# Fitting a minibinder to a strand and a helix on an ACT domain

An exposed strand needs hydrogen-bond partners for its backbone, while the hydrophobic side chains around it need shelter from water. This site, on the bacterial UPF0735 ACT domain-containing protein BWY81_01185, asks a binder to supply both while also covering a helix where leucines mix with serines and asparagine.

The target sequence: MLKDYLIVEKSALPDYFLKVVEARRLLESGAVQQVSNVCEQVGISRSTYYKYKDKVIEPSKLPVGRKAVLLLMLNHESGVLSKVLNRLSGFGVNILTITQSLPIHDRASVTISMDISELNDSLEALLTSLEEAPGVEMLKLVAVE

The starting 64-residue minibinder: GPSDHFEFGSPEFREAFRKMMAEYGDADDEKLLQAFKKMMAQFLDGLDDELLRNLLRNARRILS

Structure prediction before any mutation:
């Protein structure tokens, strides 16, 4: 996604890019409700607005990958964590961090953070698959961003 | 066997990764993957090759 973009100082851009951003802000805030009116106000054509409105990205609106955090309670048996991680990989998630506690009474808590922007099935299907895995006693989706 | 607790990025993991990269960092992709698989066995065994590629890519980005 960002490989198709450059980061350029505003002073190096033609003024109409800046006007497109201003027009978009006015429409999004509700300060101006019609595209023709906002384009007249900022000094661009409707054609220019539509051509560039989805191509100029403000830093605060950069698309970010979707991230999820899972909390699991696993039986501390050989291979349980590995099987959980392999299932996650099979759904196309990009595992970012793994933290496993010391086992207490043959159980360990595990926290996994992952990028799910390329998930190949629904998040519900992923969670169901993990809940069904042998040795998974508890699964909680802690956060999705 | 492998450690009973595992943390991606722990001091132990970082040191093992640094050593593996010092020896195999210039190897072809498959040789590097096999070296990483051997290294990972110290921490967690039984990972599929696709997951190992994912973890290796992330370790190189985050820990290098």
């Amino acid at each position: 996604m960002l490989k198709d973009y450059l980061i350029v100082e505003k002073s190096a851009l033609p003024d109409y890019f800046l006007k497109v951003v201003e027009a978009r802000r006015l429409l999004e805030s509700g300060a101006v409700q019609q595209v023709s009116n906002v384009c007249e106000q900022v000094g661009i054509s409707r054609s220019t607005y539509y051509k560039y409105k989805d191509k100029v990205i403000e830093p605060s609106k950069l698309p970010v990958g979707r991230k999820a955090v899972l909390l699991l309670m696993l039986n501390h048996e050989s291979g349980v964590l590995s099987k959980v991680l392999n299932r996650l990989s099979g759904f196309g998630v990009n595992i970012l961090t793994i933290t496993q506690s010391l086992p207490i009474h043959d159980r360990a808590s595990v926290t996994i953070s992952m990028d799910i922007s390329e998930l190949n099935d629904s998040l519900e299907a992923l969670l169901t698959s993990l809940e069904e895995a042998p040795g998974v006693e508890m699964l909680k989706l802690v956060a999705v961003e | 066997g492998p450690s009973d607790h595992f943390e991606f990025g722990s001091p132990e993991f970082r040191e093992a990764f640094r050593k593996m990269m010092a020896e195999y960092g210039d190897a072809d992709d498959e040789k590097l993957l096999q070296a990483f698989k051997k290294m990972m066995a110290q921490f967690l065994d039984g990972l599929d090759d696709e997951l190992l590629r994912n973890l290796l890519r992330n370790a190189r980005r985050i820990l290098s």

Nothing was tested at the bench, so every structure and binding effect here is a model's prediction.

The binder's N-terminal loop initially paired with target strand residues I98 and Q100. Its loop at 44–48 lay against the target helix spanning L81 to S89, and its third helix reached the strand at N94 and I95. Each mutant was built on the best design so far, the template, and compared with it. Mutations always refer to the binder.

1. What D4E, F8H and R61F did to predicted binding was weaken it. Binder F8 had rested on target T97 and paired its backbone with I98, whereas D4 and R61 only grazed the target. The mutant could not be placed reliably, so a more polar ring at position 8 is only a suspect.

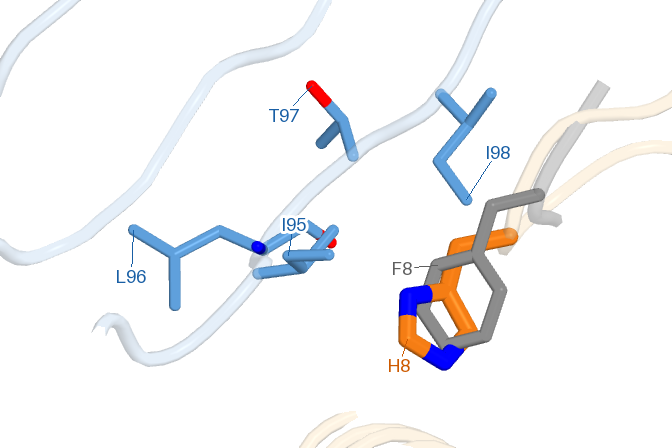
F8H near target I95 to I98, overlaid on the earlier pose, with the old side chain gray, the new one orange and target residues blue. Dashes in these pictures mark polar contacts in a single prediction; the text goes by what most predictions agree on, which may be fewer bonds.

2. As a result of L47Y, E50L, N54D and R57E, predicted affinity decreased sharply. Binder L47 had covered target S82 and L85, and N54 had leaned on N94. No dependable pose emerged, but a bulky ring and new acids may have suited those surfaces poorly.

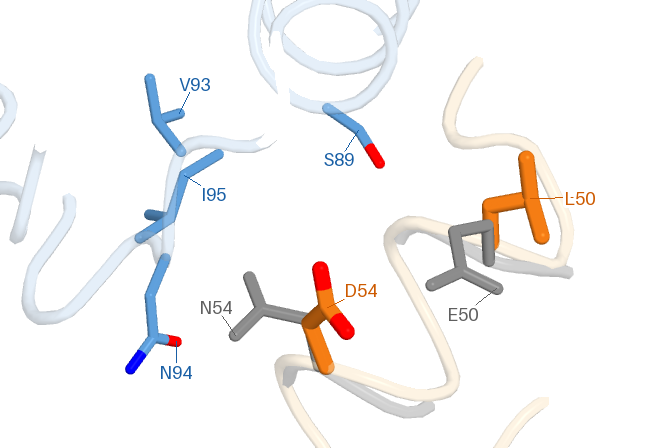
N54D and E50L overlaid on the earlier pose, near target S89, V93, N94 and I95.

3. With D48R, L51I, R57Y and N58Y, the binder's computed affinity fell steeply. Binder D48 had engaged target N86, L51 had touched L85, S89 and I95, and N58 had hydrogen-bonded to N94 and the I95 backbone. Tyrosine cannot copy an amide's bonding geometry, though the uncertain pose left the cause open.

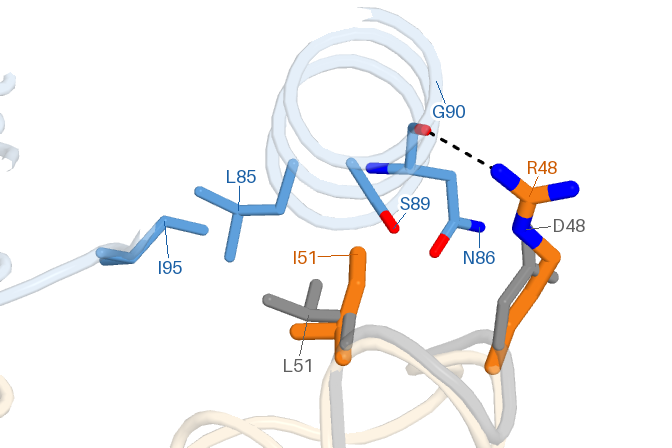
L51I and D48R beside target L85, N86, S89 and I95.

4. The modelled interface after H5R, E7K, L44M and R61H was plausibly less stable. Binder H5 had rested against target L102 and L44 against L81. Longer, more flexible side chains might cover those leucines less well, but there was no trustworthy pose to check.

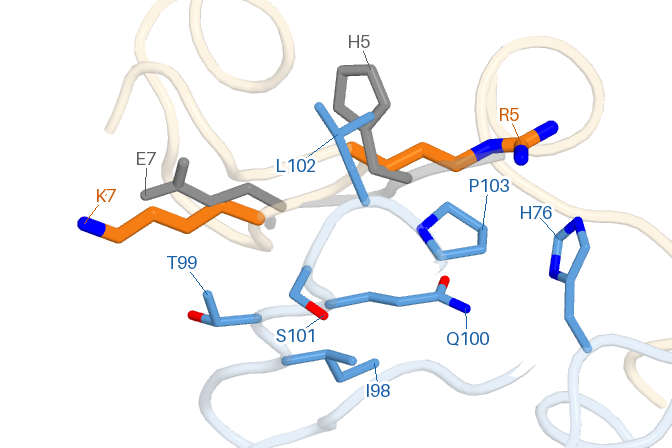
H5R and E7K along target I98 to P103.

5. Mutant F8L, L47A, L51Y behaved in the model as a badly compromised binder. Binder L47 and L51 had shared target L85. Shrinking one and enlarging the other could leave both a gap and a clash, although the mutant's position was too uncertain to tell.

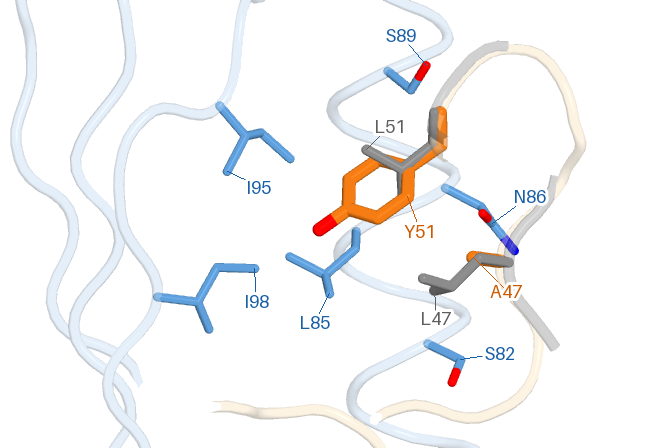
L51Y and L47A overlaid on the earlier pose, near target S82, L85, N86 and I95.

6. What D48N did to predicted binding was leave it about as it was. Asparagine kept the backbone hydrogen bond and packing against target N86, and its amide added a bond to that residue. Water competes for such bonds, which may explain the lack of gain. The template was unchanged.

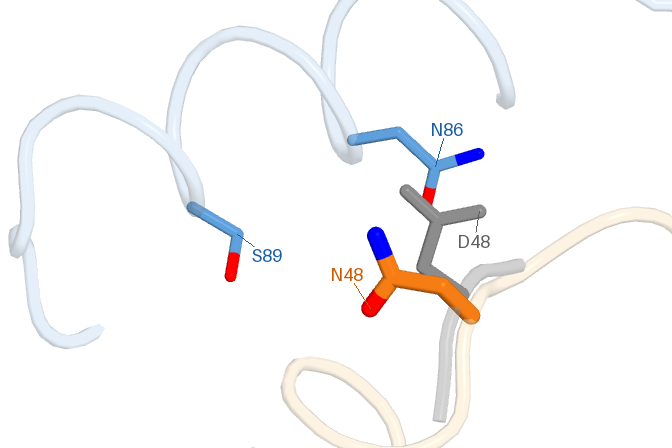
D48N beside target N86 and S89.

7. As a result of H5Y, E7V, D48N and I62R, predicted affinity increased, and this mutant became the template. Binder Y5 extended histidine's contact with target L102 to Q100 and S101. V7 settled on T99, which glutamate had only brushed, and valine's branched shape suits strands. N48 bonded to N86 as before, while R62 skimmed L96 and T97. Since D48N alone had been neutral, the others probably mattered, though none was isolated.

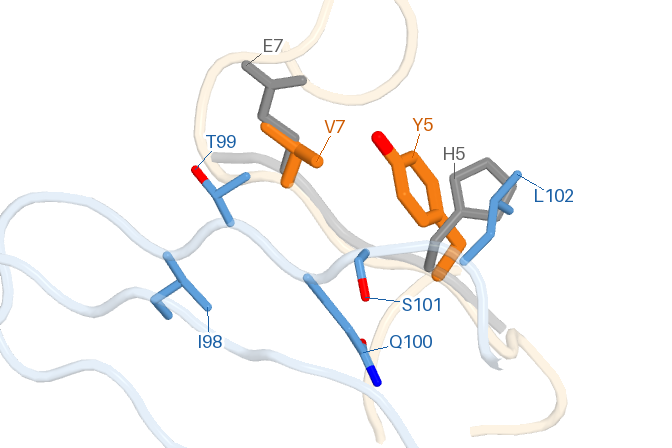
H5Y and E7V along target I98 to L102.

8. With N48S, N54Q and R62I, modelled affinity fell. Binder S48 kept only the backbone bond to target N86. The longer Q54 exchanged a hydrogen bond to N94 for one to the V93 backbone, and I62 made no lasting contact. Farther away, binder F6 lost its pairing with target Q100.

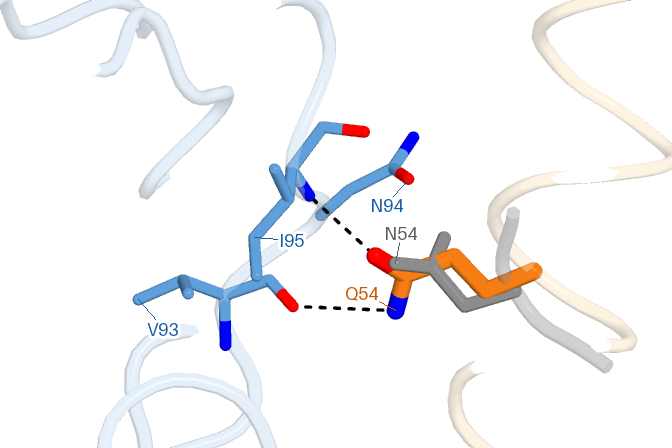
N54Q beside target V93, N94 and I95.

9. The modelled interface after L51V was plausibly much more stable, and the mutation joined the template. Leucine had touched target L85 and S89; valine touched L85 and N86, and binder E50 now settled against S89. A shorter side chain may have let the helices sit closer, consistent with the poor showing of mutants carrying the larger isoleucine or tyrosine.

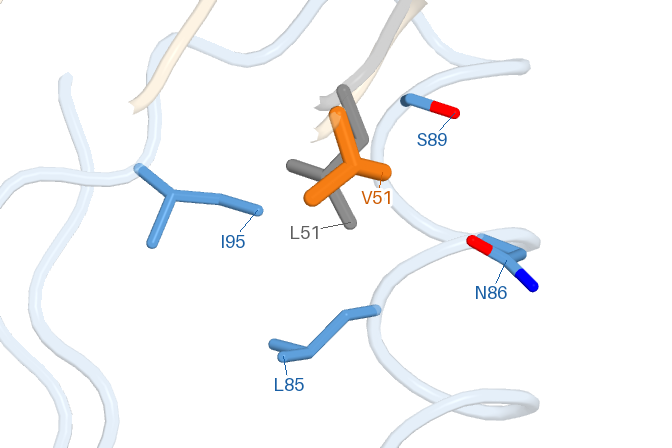
L51V among target L85, N86, S89 and I95.

10. Mutant F6W, L44F, L47K, N58D was predicted to be a severely compromised binder, with no reliable pose. Binder F6, L44 and L47 had covered target I98, L81 and L85, respectively. Lysine would bring charge to a greasy patch, and aspartate lacks the hydrogen-bond donor that N58 could offer the strand.

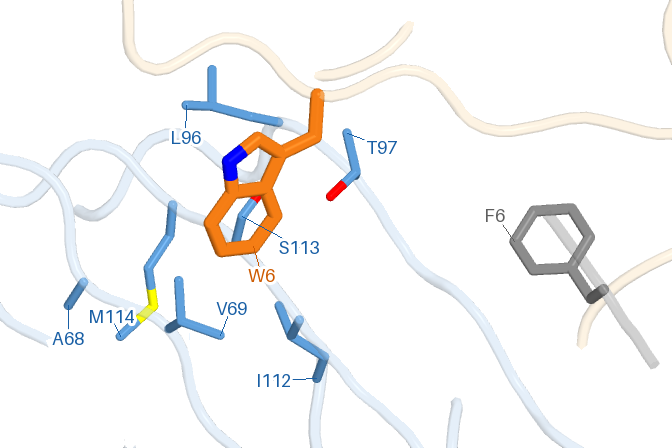
F6W overlaid on the earlier pose, near target residues including L96, T97 and I112.

11. What R57I did to predicted binding was weaken it greatly. Arginine had only brushed target N94, and isoleucine made no lasting contact. Yet binder F6 and F8 lost their backbone pairing with target Q100 and I98. The local contacts do not explain this; arginine may have supported the binder's helix or overall charge balance.

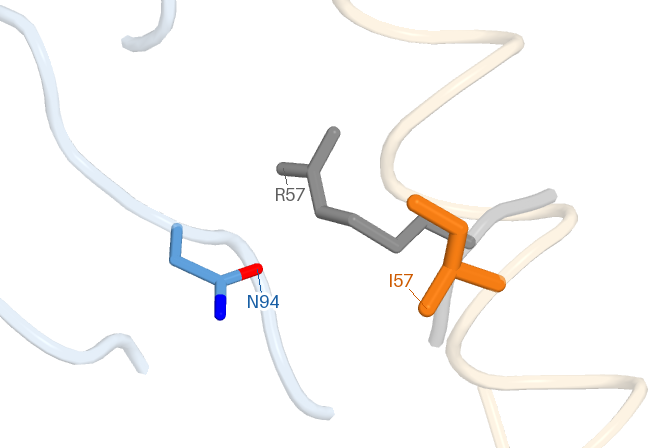
R57I near target N94.

12. As a result of F6W, D45M, E50D and R62L, computed affinity decreased sharply. Binder W6 still touched target I98, but the strand pairing at positions 6 and 8 disappeared. D50 barely reached S89, and L62 lost the bond arginine had by now formed to the L96 backbone. M45 retained its bond to S82, which needed only the binder's backbone.

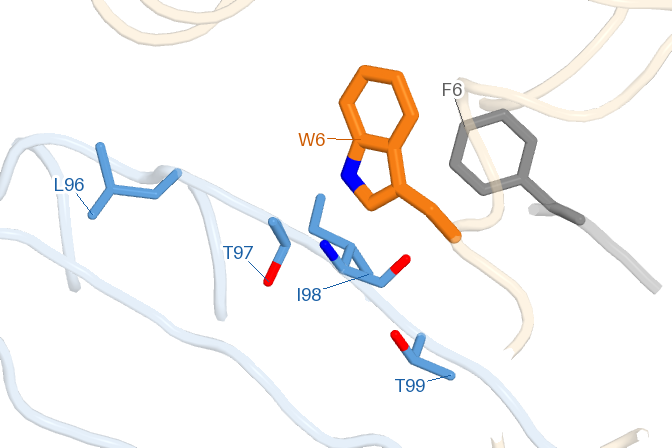
F6W near target L96 to T99, with the old binder overlaid on the new pose.

13. With E50K, predicted affinity rose, and lysine entered the template. Both side chains lay against target S89, so the contacts do not explain the gain. Reversing the charge may have improved longer-range electrostatics while preserving a long side chain for packing.

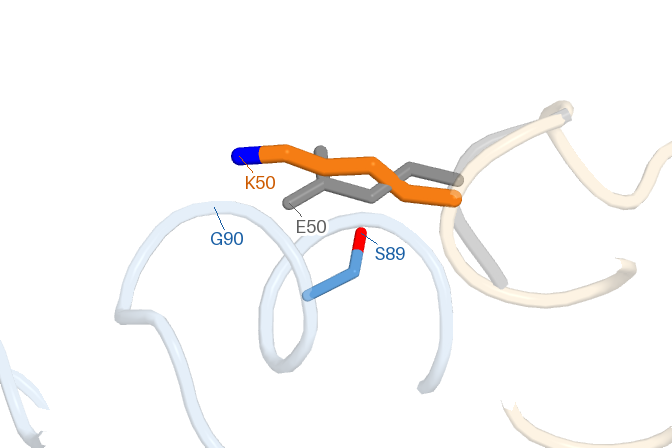
E50K beside target S89 and G90.

14. The modelled interface after F6A, N48S, K50N and N58E was plausibly far less stable. Binder A6 lost hold of target I98 and Q100, and neighbouring loop contacts loosened. S48 gave up the template's hydrogen bond to S89, which N50 scarcely reached. E58 touched L96 but lost the bonds to N94 and I95, perhaps because a carboxylate cannot donate as an amide does.

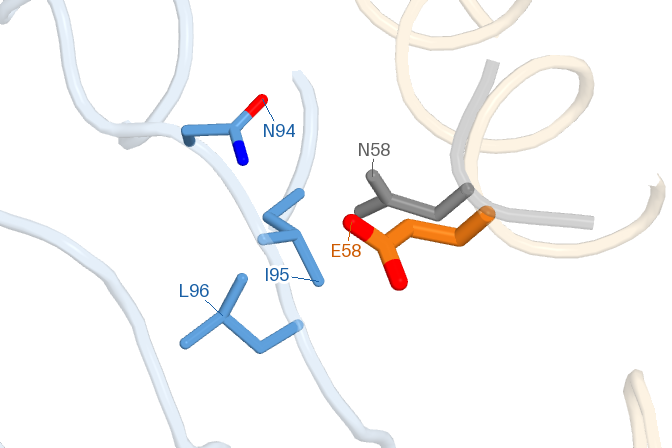
N58E beside target N94, I95 and L96.

15. Mutant D4M, Y5W, R57L, N58L behaved in the model as a compromised binder. Binder M4 left target P103, and W5 moved from Q100, S101 and L102 to H76, P103 and A108. F6 and V7 lost strand contacts. The leucines could not replace the hydrogen bonds that R57, by this stage, and N58 made to target N94.

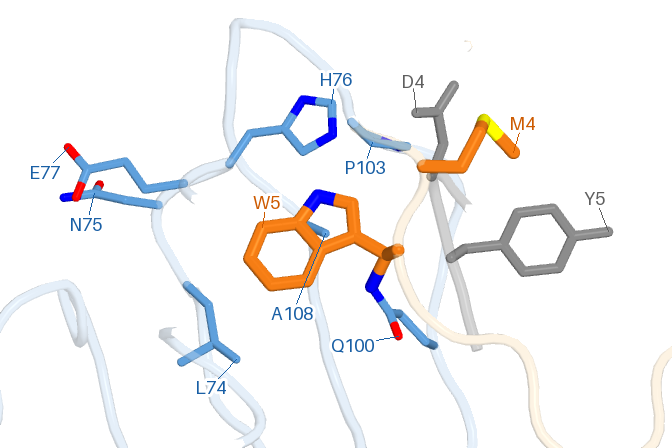
Y5W and D4M near target H76, Q100, P103 and A108.

16. What V7I did to predicted binding was weaken it drastically. Isoleucine touched target I98 instead of T99, binder F6 and F8 lost their backbone pairing, and Y5 left target L102. One extra carbon apparently sufficed to shift the loop out of alignment.

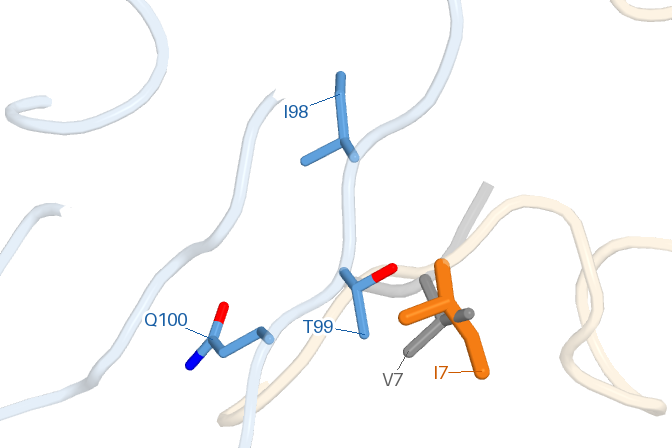
V7I beside target I98, T99 and Q100.

17. As a result of Y5L, N48R and R57Y, expected affinity decreased steeply. Binder L5 kept none of tyrosine's contacts, suggesting that a flat ring suits the target's Q100 to L102 stretch better. R48 stayed on N86 but lost the bond to S89, and Y57 lost the bond to N94. Any of these could have contributed.

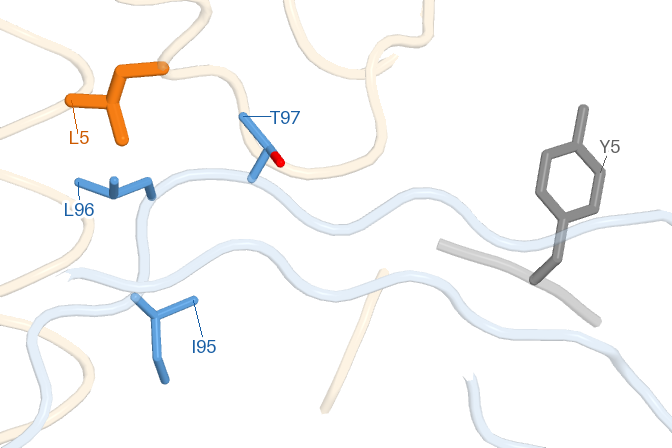
Y5L with target I95, L96 and T97, the old binder overlaid on the new pose.

18. With D28S, K31E and L63F, predicted affinity rose, and all three passed into the template. None had a lasting target contact before or after, although binder F8 gained packing against target I98. The effect was presumably indirect, perhaps through the binder's own fold.

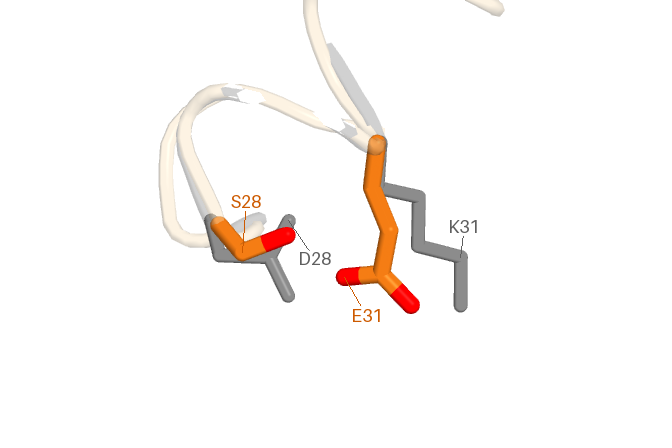
D28S and K31E, with no target residue close enough to be drawn.

19. The modelled interface after F6L, L44F, K50E and N54L was plausibly far less stable, and no dependable pose emerged. K50E reversed an earlier gain. F6L removed a ring from target I98, L44F added bulk at L81, and N54L removed an amide that had bonded to N94 and the I95 backbone.

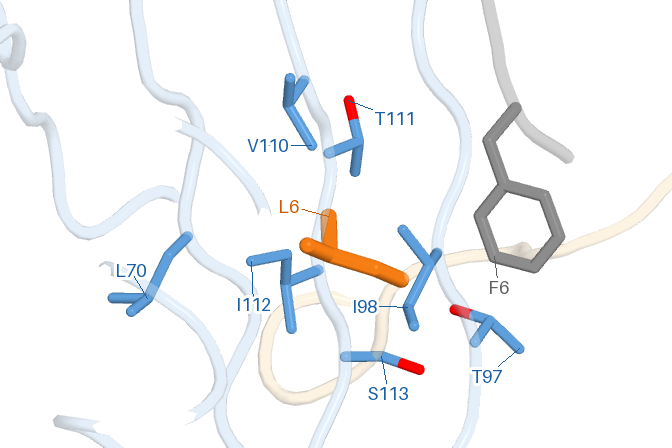
F6L overlaid on the earlier pose, near target residues including T97, I98 and I112.

The best design overall was mutant 18, carrying H5Y, E7V, D28S, K31E, D48N, E50K, L51V, I62R and L63F. It was predicted to bind far better than the start, with a confidently modelled interface.

Its sequence: GPSDYFVFGSPEFREAFRKMMAEYGDASDEELLQAFKKMMAQFLDGLNDKVLRNLLRNARRRFS

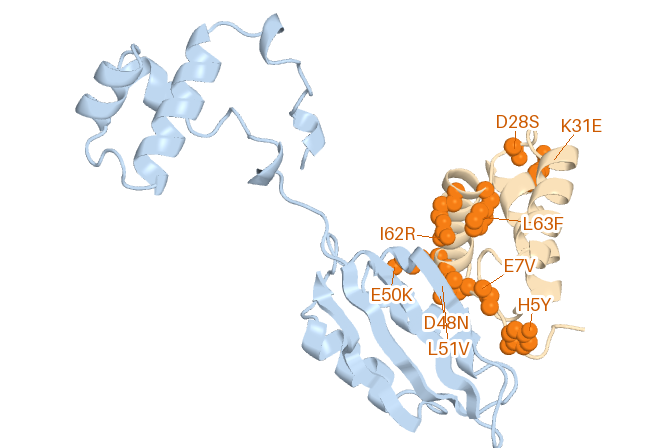
The final complex, with the target pale blue, the binder pale orange and side chains that differ from the start as orange spheres.

Along the target strand, the predictions favor a binder that keeps its backbone paired with I98 and Q100. That went with tyrosine at binder position 5, phenylalanines at 6 and 8, and valine at 7 over target T99. Near target N94 to L96, they favor hydrogen-bond donors: asparagines at binder positions 54 and 58, and arginines at 57 and 62, with L55 covering target I95 and I98.

Against the target helix, they favor binder leucines at 44 and 47, a compact valine at 51 and lysine at 50. The binder's backbone at 45, 46 and 48 bonds to target S82 and N86, with asparagine or aspartate both tolerated at 48.

The clearest things to avoid are isoleucine at binder positions 7 and 57, each of which alone disrupted the modelled strand pairing. Bulk at 51, resizing F6 and replacing the asparagines at 54 and 58 also look unfavorable, though much of that evidence came from combined mutations.